User: The target is a TetR family transcriptional regulator from Bacillales.

Target sequence: MDKIDRRILKSRQAIQLTFLQMLVTDGFDEITVKHIAETANISRKTFYLHYLDKYDLLDKIVDDHIAQLREICDQKQDKGIIEGSILWFAYFEEHKSFFAALFKSQGASSFRKKLLSFTMWEINKKLNEDSHPIIDRHIFLKFLGTATMGVLESYVLEEVDSDIETVAKQVVQLYEKHI

Starting minibinder: SKREILRAIKDFQEAIILREFGENSEKAIDQLNEHFEDIEDMADDEDLEELLAFRERQFEVLMRRFEDLLQ

Structure prediction before any mutation:
């Protein structure tokens, strides 16, 4: 990695770390590019080399999380559905403060669509073709995906007392009752 | 003046947003205004040509964002 690549990586990491701290402390809606740049000790011009605005910054961070989660799901595809569910929920536990801040935000709602789409895609890979001949497949996937996202949000916001293993197992148990 | 040119570009971009998104324009215009406020605040310290380049890139991303949201 040459000197320019290290400088670009360092400033990008400083922006992301600053953004994550401000997200947890102040909330997404209160963040400005000016404040990120000042806190990260960079120029706003340097920020604009990496991101076009705070929404672009958030989108890229969310895309990175989805890519990491997809890699985990792909590497563990031979695991049983319960073990896969535990790994899926464990990812959000590892990044709990980030996702909690996003769930609380008004201006950051785009991540919900991205995450729901990913969740529905993962469920679809596991869904039996002949499970529900009367129910439209898209409606069924939307039902399961939305329910899973609702449970995830409640868990991340600490509205559920159960530990992560229990939550993940019971989501699968409810899932199996509808297959 | 620099600020007058930046305002004229913002007004033109606003008109494009209204044409492309119609009744669904409000959030896009809000974000356009956020972009403009930040760029206007930089106007004393930066070259006009660089500010216009930032505005163009910001506008392109904004348009794609709302085209995607409204599909």
């Amino acid at each position: 990695m040459d000197k320019i690549d290290r400088r670009i990586l360092k400033s990008r990491q400083a922006i992301q770390l600053t953004f994550l701290q401000m997200l947890v402390t102040d909330g997404f809606d209160e963040i400005t590019v000016k404040h990120i740049a000042e806190t990260a000790n960079i120029s706003r011009k340097t920020f604009y080399l990496h991101y076009l605005d705070k929404y672009d910054l958030l989108d890229k961070i969310v895309d990175d999380h989805i890519a990491q989660l997809r890699e985990i799901c792909d590497q563990k595809q031979d695991k049983g559905i319960i073990e896969g569910s535990i790994l899926w929920f464990a990812y959000f536990e590892e990044h709990k403060s980030f996702f909690a801040a996003l769930f609380k935000s008004q201006g950051a709602s785009s991540f919900r669509k991205k995450l729901l789409s990913f969740t529905m895609w993962e469920i679809n890979k596991k869904l039996n073709e002949d499970s529900h001949p009367i129910i439209d497949r898209h409606i069924f996937l939307k039902f399961l995906g939305t329910a899973t996202m609702g449970v995830l949000e409640s868990y991340v916001l600490e509205e559920v007392d159960s530990d992560i293993e229990t939550v993940a197992k019971q989501v699968v148990q409810l899932y199996e009752k509808h297959i | 003046s620099k600020r007058e040119i930046l305002r004229a570009i913002k007004d033109f971009q606003e008109a494009i947003i209204l044409r492309e998104f119609g009744e669904n324009s409000e959030k896009a215009i809000d974000q356009l205004n956020e972009h403009f406020e930040d760029i206007e605040d930089m106007a004393d310290d930066e070259d006009l040509e660089e500010l216009l380049a930032f505005r163009e890139r910001q506008f392109e991303v904004l348009m794609r964002r709302f085209e995607d949201l409204l599909q």

All structures and effects on binding here are computed, not measured.

The first design is Glu34Trp/Phe54Glu. The binder's Glu34 hydrogen-bonds to target Tyr55, and its Phe54 rests against target Tyr48. What happens?

Expert: The pair is predicted to weaken binding greatly, and no reliable bound arrangement emerges. Losing a hydrogen bond and an aromatic contact could both matter, but this design cannot separate them.

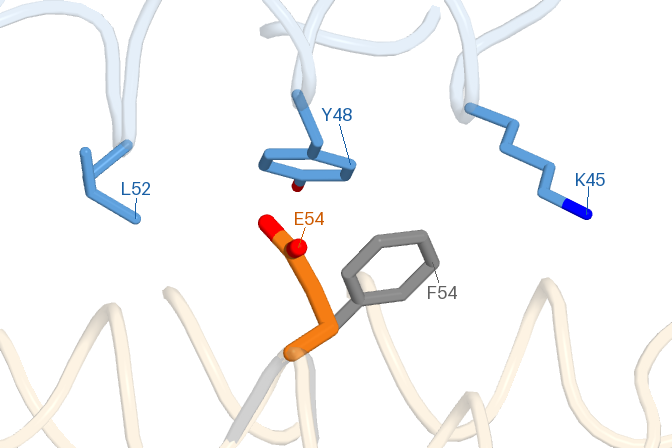
Phe54Glu overlaid on the starting pose near target Lys45, Tyr48 and Leu52, with the old side chain gray, the new one orange and target residues blue. Dashes in these pictures mark polar contacts in a single prediction; the text goes by what most predictions agree on, which may be fewer bonds.

User: What about Gln31Glu? Gln31, on the binder's second helix, lies against target Tyr55.

Expert: This design is less likely to bind, by the model, and its placement is uncertain. Glutamate is about the size of glutamine, so the likely problem is added negative charge near target Asp53.

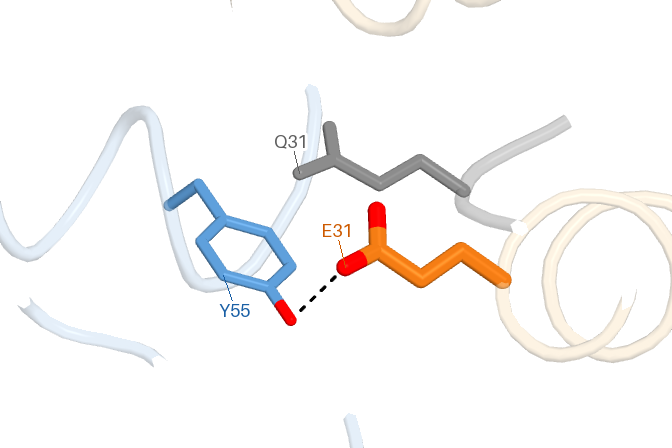
Gln31Glu beside target Tyr55.

User: And Glu34Ile alone, replacing the second-helix side chain that hydrogen-bonds to target Tyr55?

Expert: It is predicted to weaken binding, with no dependable pose to inspect. Isoleucine's side chain cannot accept a hydrogen bond, which suggests that the polar link to the tyrosine is useful.

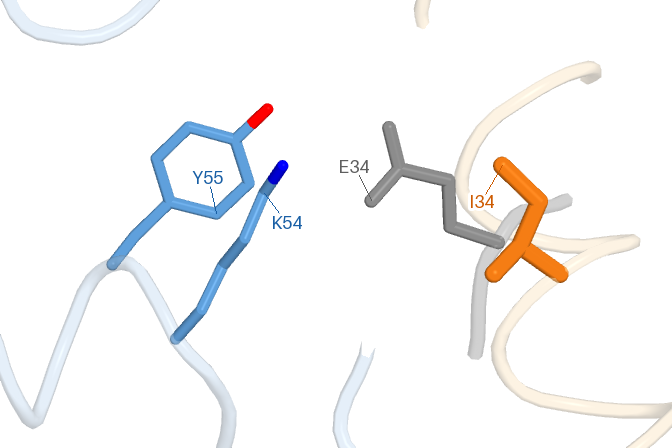
Glu34Ile near target Lys54 and Tyr55.

User: Next is Gln31Phe/Leu69Pro. Binder Gln31 touches target Tyr55, while Leu69, near the end of the binder's third helix, grazes target Lys113.

Expert: Binding is predicted to weaken, and the new contacts cannot be assigned. Phenylalanine may be too bulky beside the tyrosine, and proline may fray the helix, but neither is tested alone.

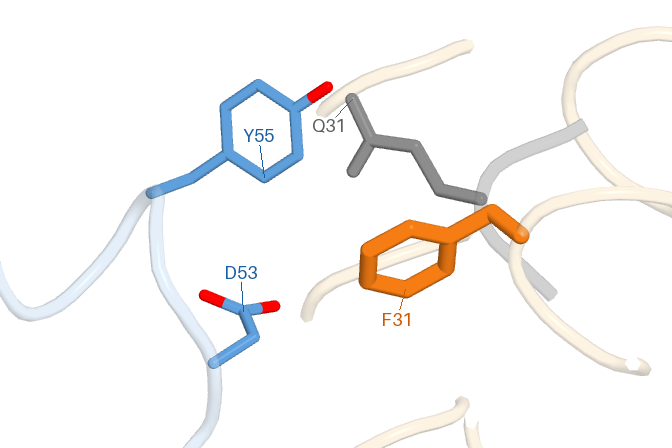
Gln31Phe near target Asp53 and Tyr55.

User: How does Arg55Leu fare? The binder's Arg55 is on the third helix and has no consistent contact with the target.

Expert: It is predicted to strengthen binding greatly, and this design replaces the starting one as the incumbent. Leucine makes no consistent target contact either, so its contacts do not explain the gain. It might stabilize the binder's own helical bundle.

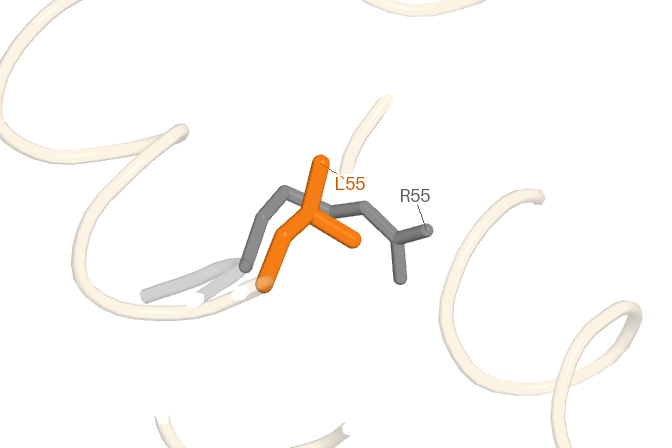
Arg55Leu, with no target residue near enough to draw.

User: With Leu55 carried forward, what does Glu34Leu/Glu46Asp do? Binder Glu34 hydrogen-bonds to target Tyr55, and Glu46, in a binder loop, forms a salt bridge with target Lys45.

Expert: By the model, this design is far less likely to bind than the incumbent, and it cannot be placed reliably. Leucine removes the hydrogen-bonding group, while the shorter aspartate may struggle to reach the lysine. Either could contribute.

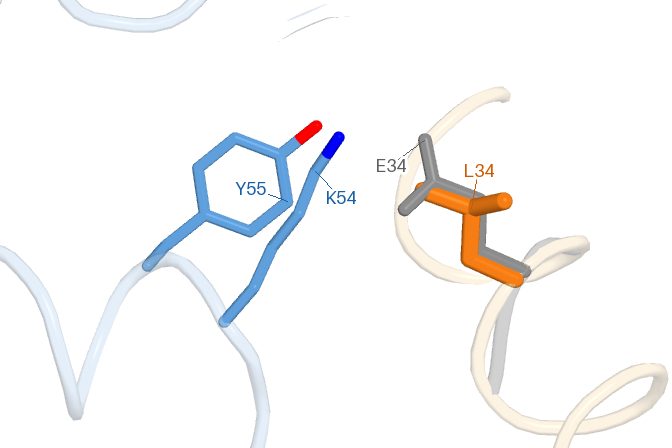
Glu34Leu overlaid on the incumbent's pose, near target Lys54 and Tyr55.

User: Consider Glu34Ile/Phe54Trp. In the incumbent, Glu34 bonds to target Tyr55, and Phe54 sits against target Lys45 and Tyr48.

Expert: Together they are predicted to diminish binding sharply. Tryptophan keeps both of phenylalanine's partners, but isoleucine has no lasting target contact, and binder Leu69 leaves target Ser110. The missing hydrogen bond fits the earlier Glu34 results, though the larger ring may also play a part.

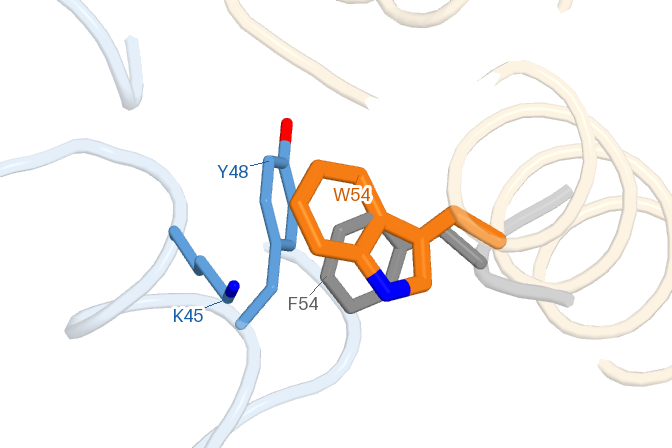
Phe54Trp beside target Lys45 and Tyr48.

User: What of Gln31Arg/His35Pro? On the binder's second helix, Gln31 meets target Tyr55, and His35 touches and hydrogen-bonds to target Asp53.

Expert: Much weaker binding is predicted. Arginine stays against target Tyr55 and gains a salt bridge to target Asp53, while proline contacts target Tyr48. However, the binder shifts, and its Glu34, Asp41 and Arg57 lose their links to target Tyr55, Lys34 and Leu52, respectively. Proline removes histidine's hydrogen bond and probably distorts the helix, although arginine's share is unknown.

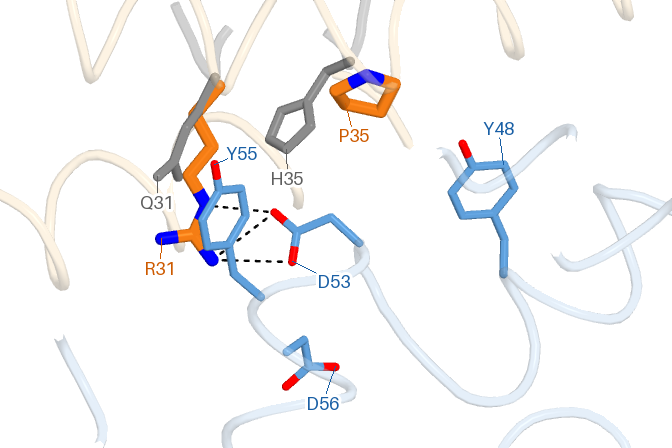
Gln31Arg/His35Pro among target Tyr48, Asp53, Tyr55 and Asp56.

User: Asp41, on the binder's second helix, forms salt bridges with target Lys34 and Arg44 and lies against that arginine. What does Asp41Lys do?

Expert: It makes the design far less likely to bind, by the model, and leaves no trustworthy pose. Reversing the charge probably turns attraction to these basic residues into repulsion.

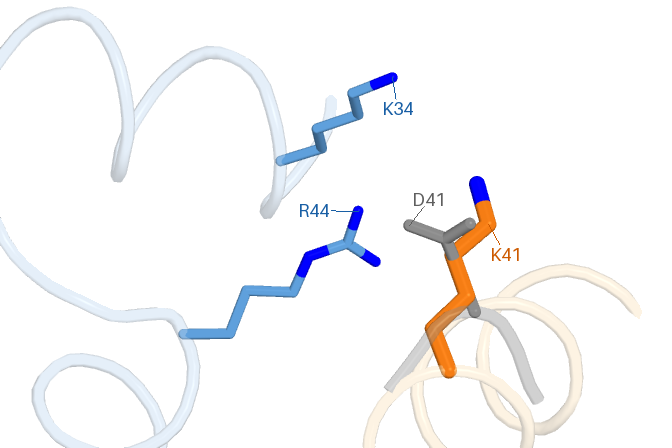
Asp41Lys near target Lys34 and Arg44.

User: And Asp41Glu, at the same position facing target Lys34 and Arg44?

Expert: This is also predicted to weaken binding greatly. Glutamate retains the local contacts, salt bridges included, but binder Glu34 loses its hydrogen bond to target Tyr55, and binder Arg57 and Gln58 no longer nestle against target Leu52. The extra methylene may nudge the helices out of place, so length seems to matter as well as charge.

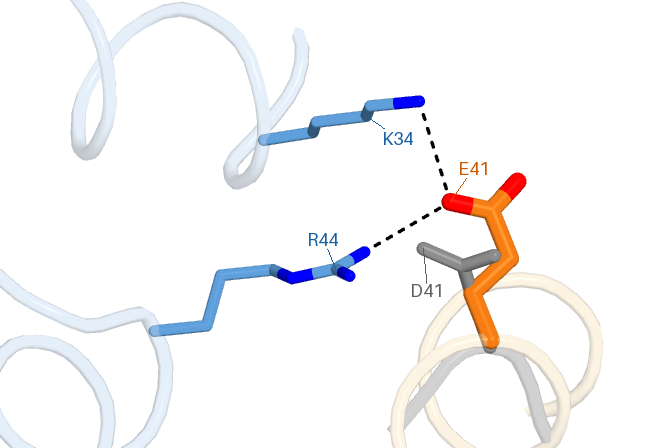
Asp41Glu near target Lys34 and Arg44.

User: Val61Gly/Asp68Glu changes the binder's third helix. Val61 rests on target Leu52, and Asp68 only brushes target Lys113. What is the result?

Expert: The pair is predicted to boost binding greatly, making this the incumbent. Glycine has only marginal contact with target Leu52, while binder Glu68 gains a backbone hydrogen bond with target Lys113. Removing valine's bulk might let the helix settle closer, and glutamate favors helices more than aspartate does, but neither mutation can be credited alone.

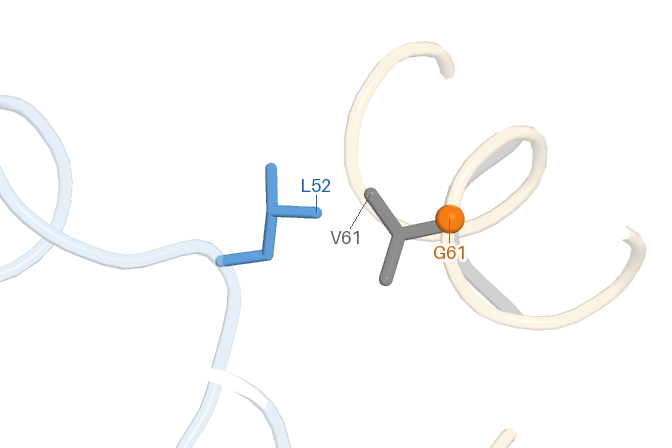
Val61Gly beside target Leu52.

User: The binder now carries Leu55, Gly61 and Glu68. What about adding Glu4Asp/Phe54Arg? Its Glu4, on the first helix, has no regular target partner, and its Phe54 contacts target Lys45 and Tyr48.

Expert: That is predicted to diminish binding. Aspartate likewise finds no partner. Arginine keeps target Tyr48 but loses Lys45, and binder Ile39 comes away from that tyrosine. A positive side chain plausibly suits the lysine's surroundings less than an aromatic ring, though its effect is not isolated.

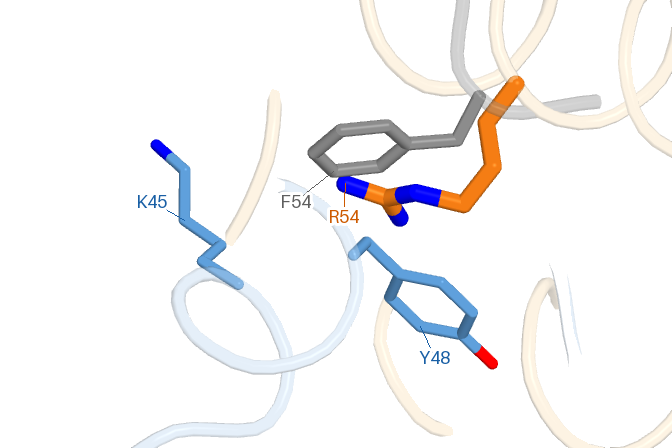
Phe54Arg near target Lys45 and Tyr48.

User: How about Asp11Ala/Gln31Val? Asp11, on the binder's first helix, makes no persistent target contact, and binder Gln31 leans on target Tyr55.

Expert: The model rates this design less likely to bind. Alanine adds no contact and valine still meets target Tyr55, but binder Ile39 loses target Tyr48, and binder Phe54 loses target Lys45. Valine, being at the interface, is the likelier cause.

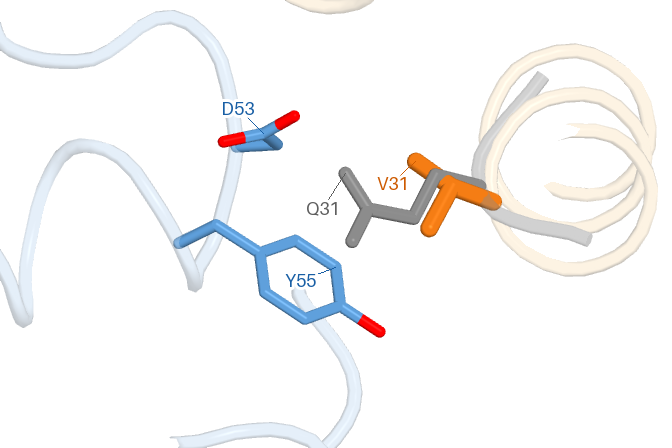
Gln31Val near target Asp53 and Tyr55.

User: Then what does Gln31Val do alone, at that contact with target Tyr55?

Expert: It too is predicted to weaken binding, so the loss does not require Asp11Ala. Valine keeps the tyrosine contact, binder Asp38 now touches target Val33, and binder Arg65 gains a salt bridge to target Asp59. Meanwhile, packing is lost between binder Asp38 and target Tyr48, and from binder Arg57 and Gln58 to target Leu52. Short, branched valine may seat the helix less well than glutamine.

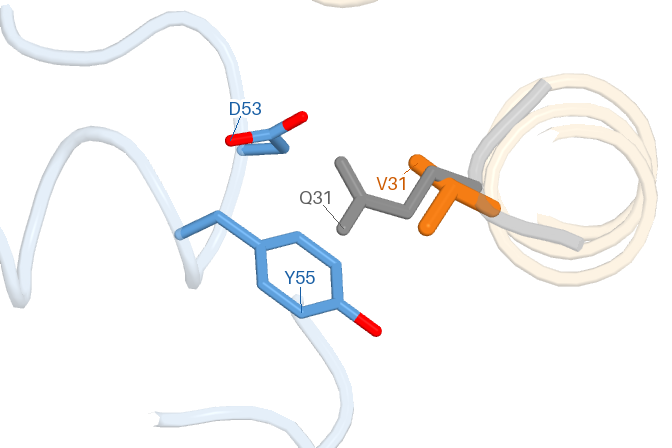
Gln31Val alone, with target Asp53 and Tyr55.

User: Ile39, on the binder's second helix, lies against target Tyr48. What happens with Ile39Ala?

Expert: Binding is predicted to weaken sharply, and the bound arrangement becomes uncertain. Alanine is probably too small to cover the tyrosine ring, and it may also loosen the binder's own packing.

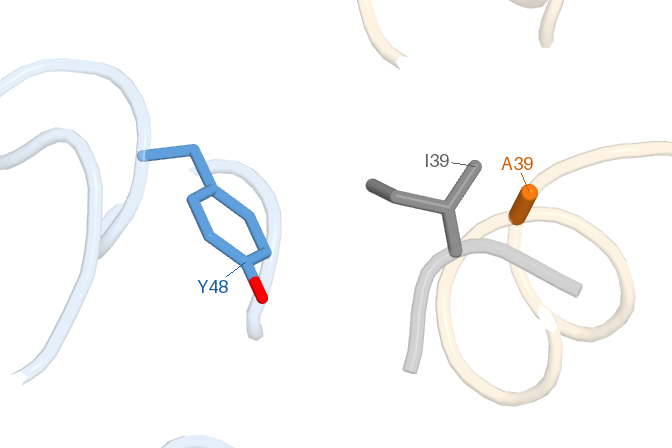
Ile39Ala beside target Tyr48.

User: Which design is best overall?

Expert: The incumbent, Arg55Leu/Val61Gly/Asp68Glu, is far more likely to bind than the start, by the model, and its interface is predicted with confidence.

Final sequence: SKREILRAIKDFQEAIILREFGENSEKAIDQLNEHFEDIEDMADDEDLEELLAFLERQFEGLMRRFEELLQ

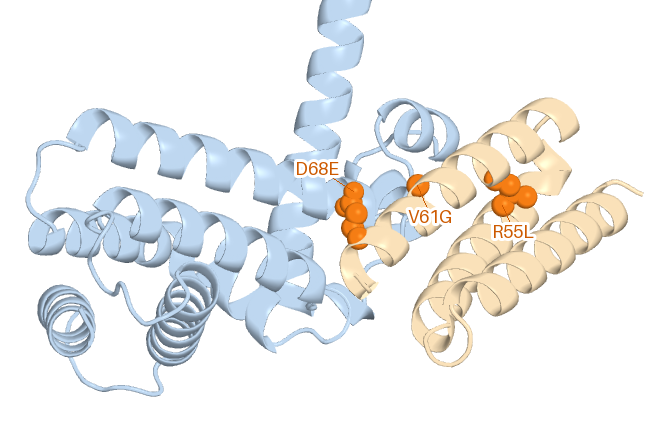
The whole final complex, with the target pale blue, the binder pale orange and side chains that differ from the start as orange spheres.

User: What does this target want from a binder?

Expert: The predictions favor an interface built on the binder's second and third helices, with acidic residues facing the target's basic patch. Binder Asp41 pairs with target Lys34 and Arg44, binder Asp38 with Arg44, and binder Glu50 with target Lys45. Around target Tyr48, they favor sizable hydrophobic side chains, supplied by binder Ile39, Met42 and Phe54.

Target Asp53 and Tyr55 are met by polar binder residues: neutral Gln31, hydrogen-bonding Glu34 and His35, and positive Arg65. Binder Arg57 and Gln58 lie against target Leu52, while binder Glu68 and Leu69 reach target Lys113 and Ser110. Several of these roles rest on modelled contacts alone. The predictions also favor leucine at binder position 55, away from the interface, and Gly61 with Glu68 as a pair.

In the binder, they argue against reversing or lengthening Asp41, shrinking Ile39, making Glu34 hydrophobic or replacing Gln31. Prolines within the helices and substitutes for Phe54 also look best avoided, although that evidence comes only from paired mutations.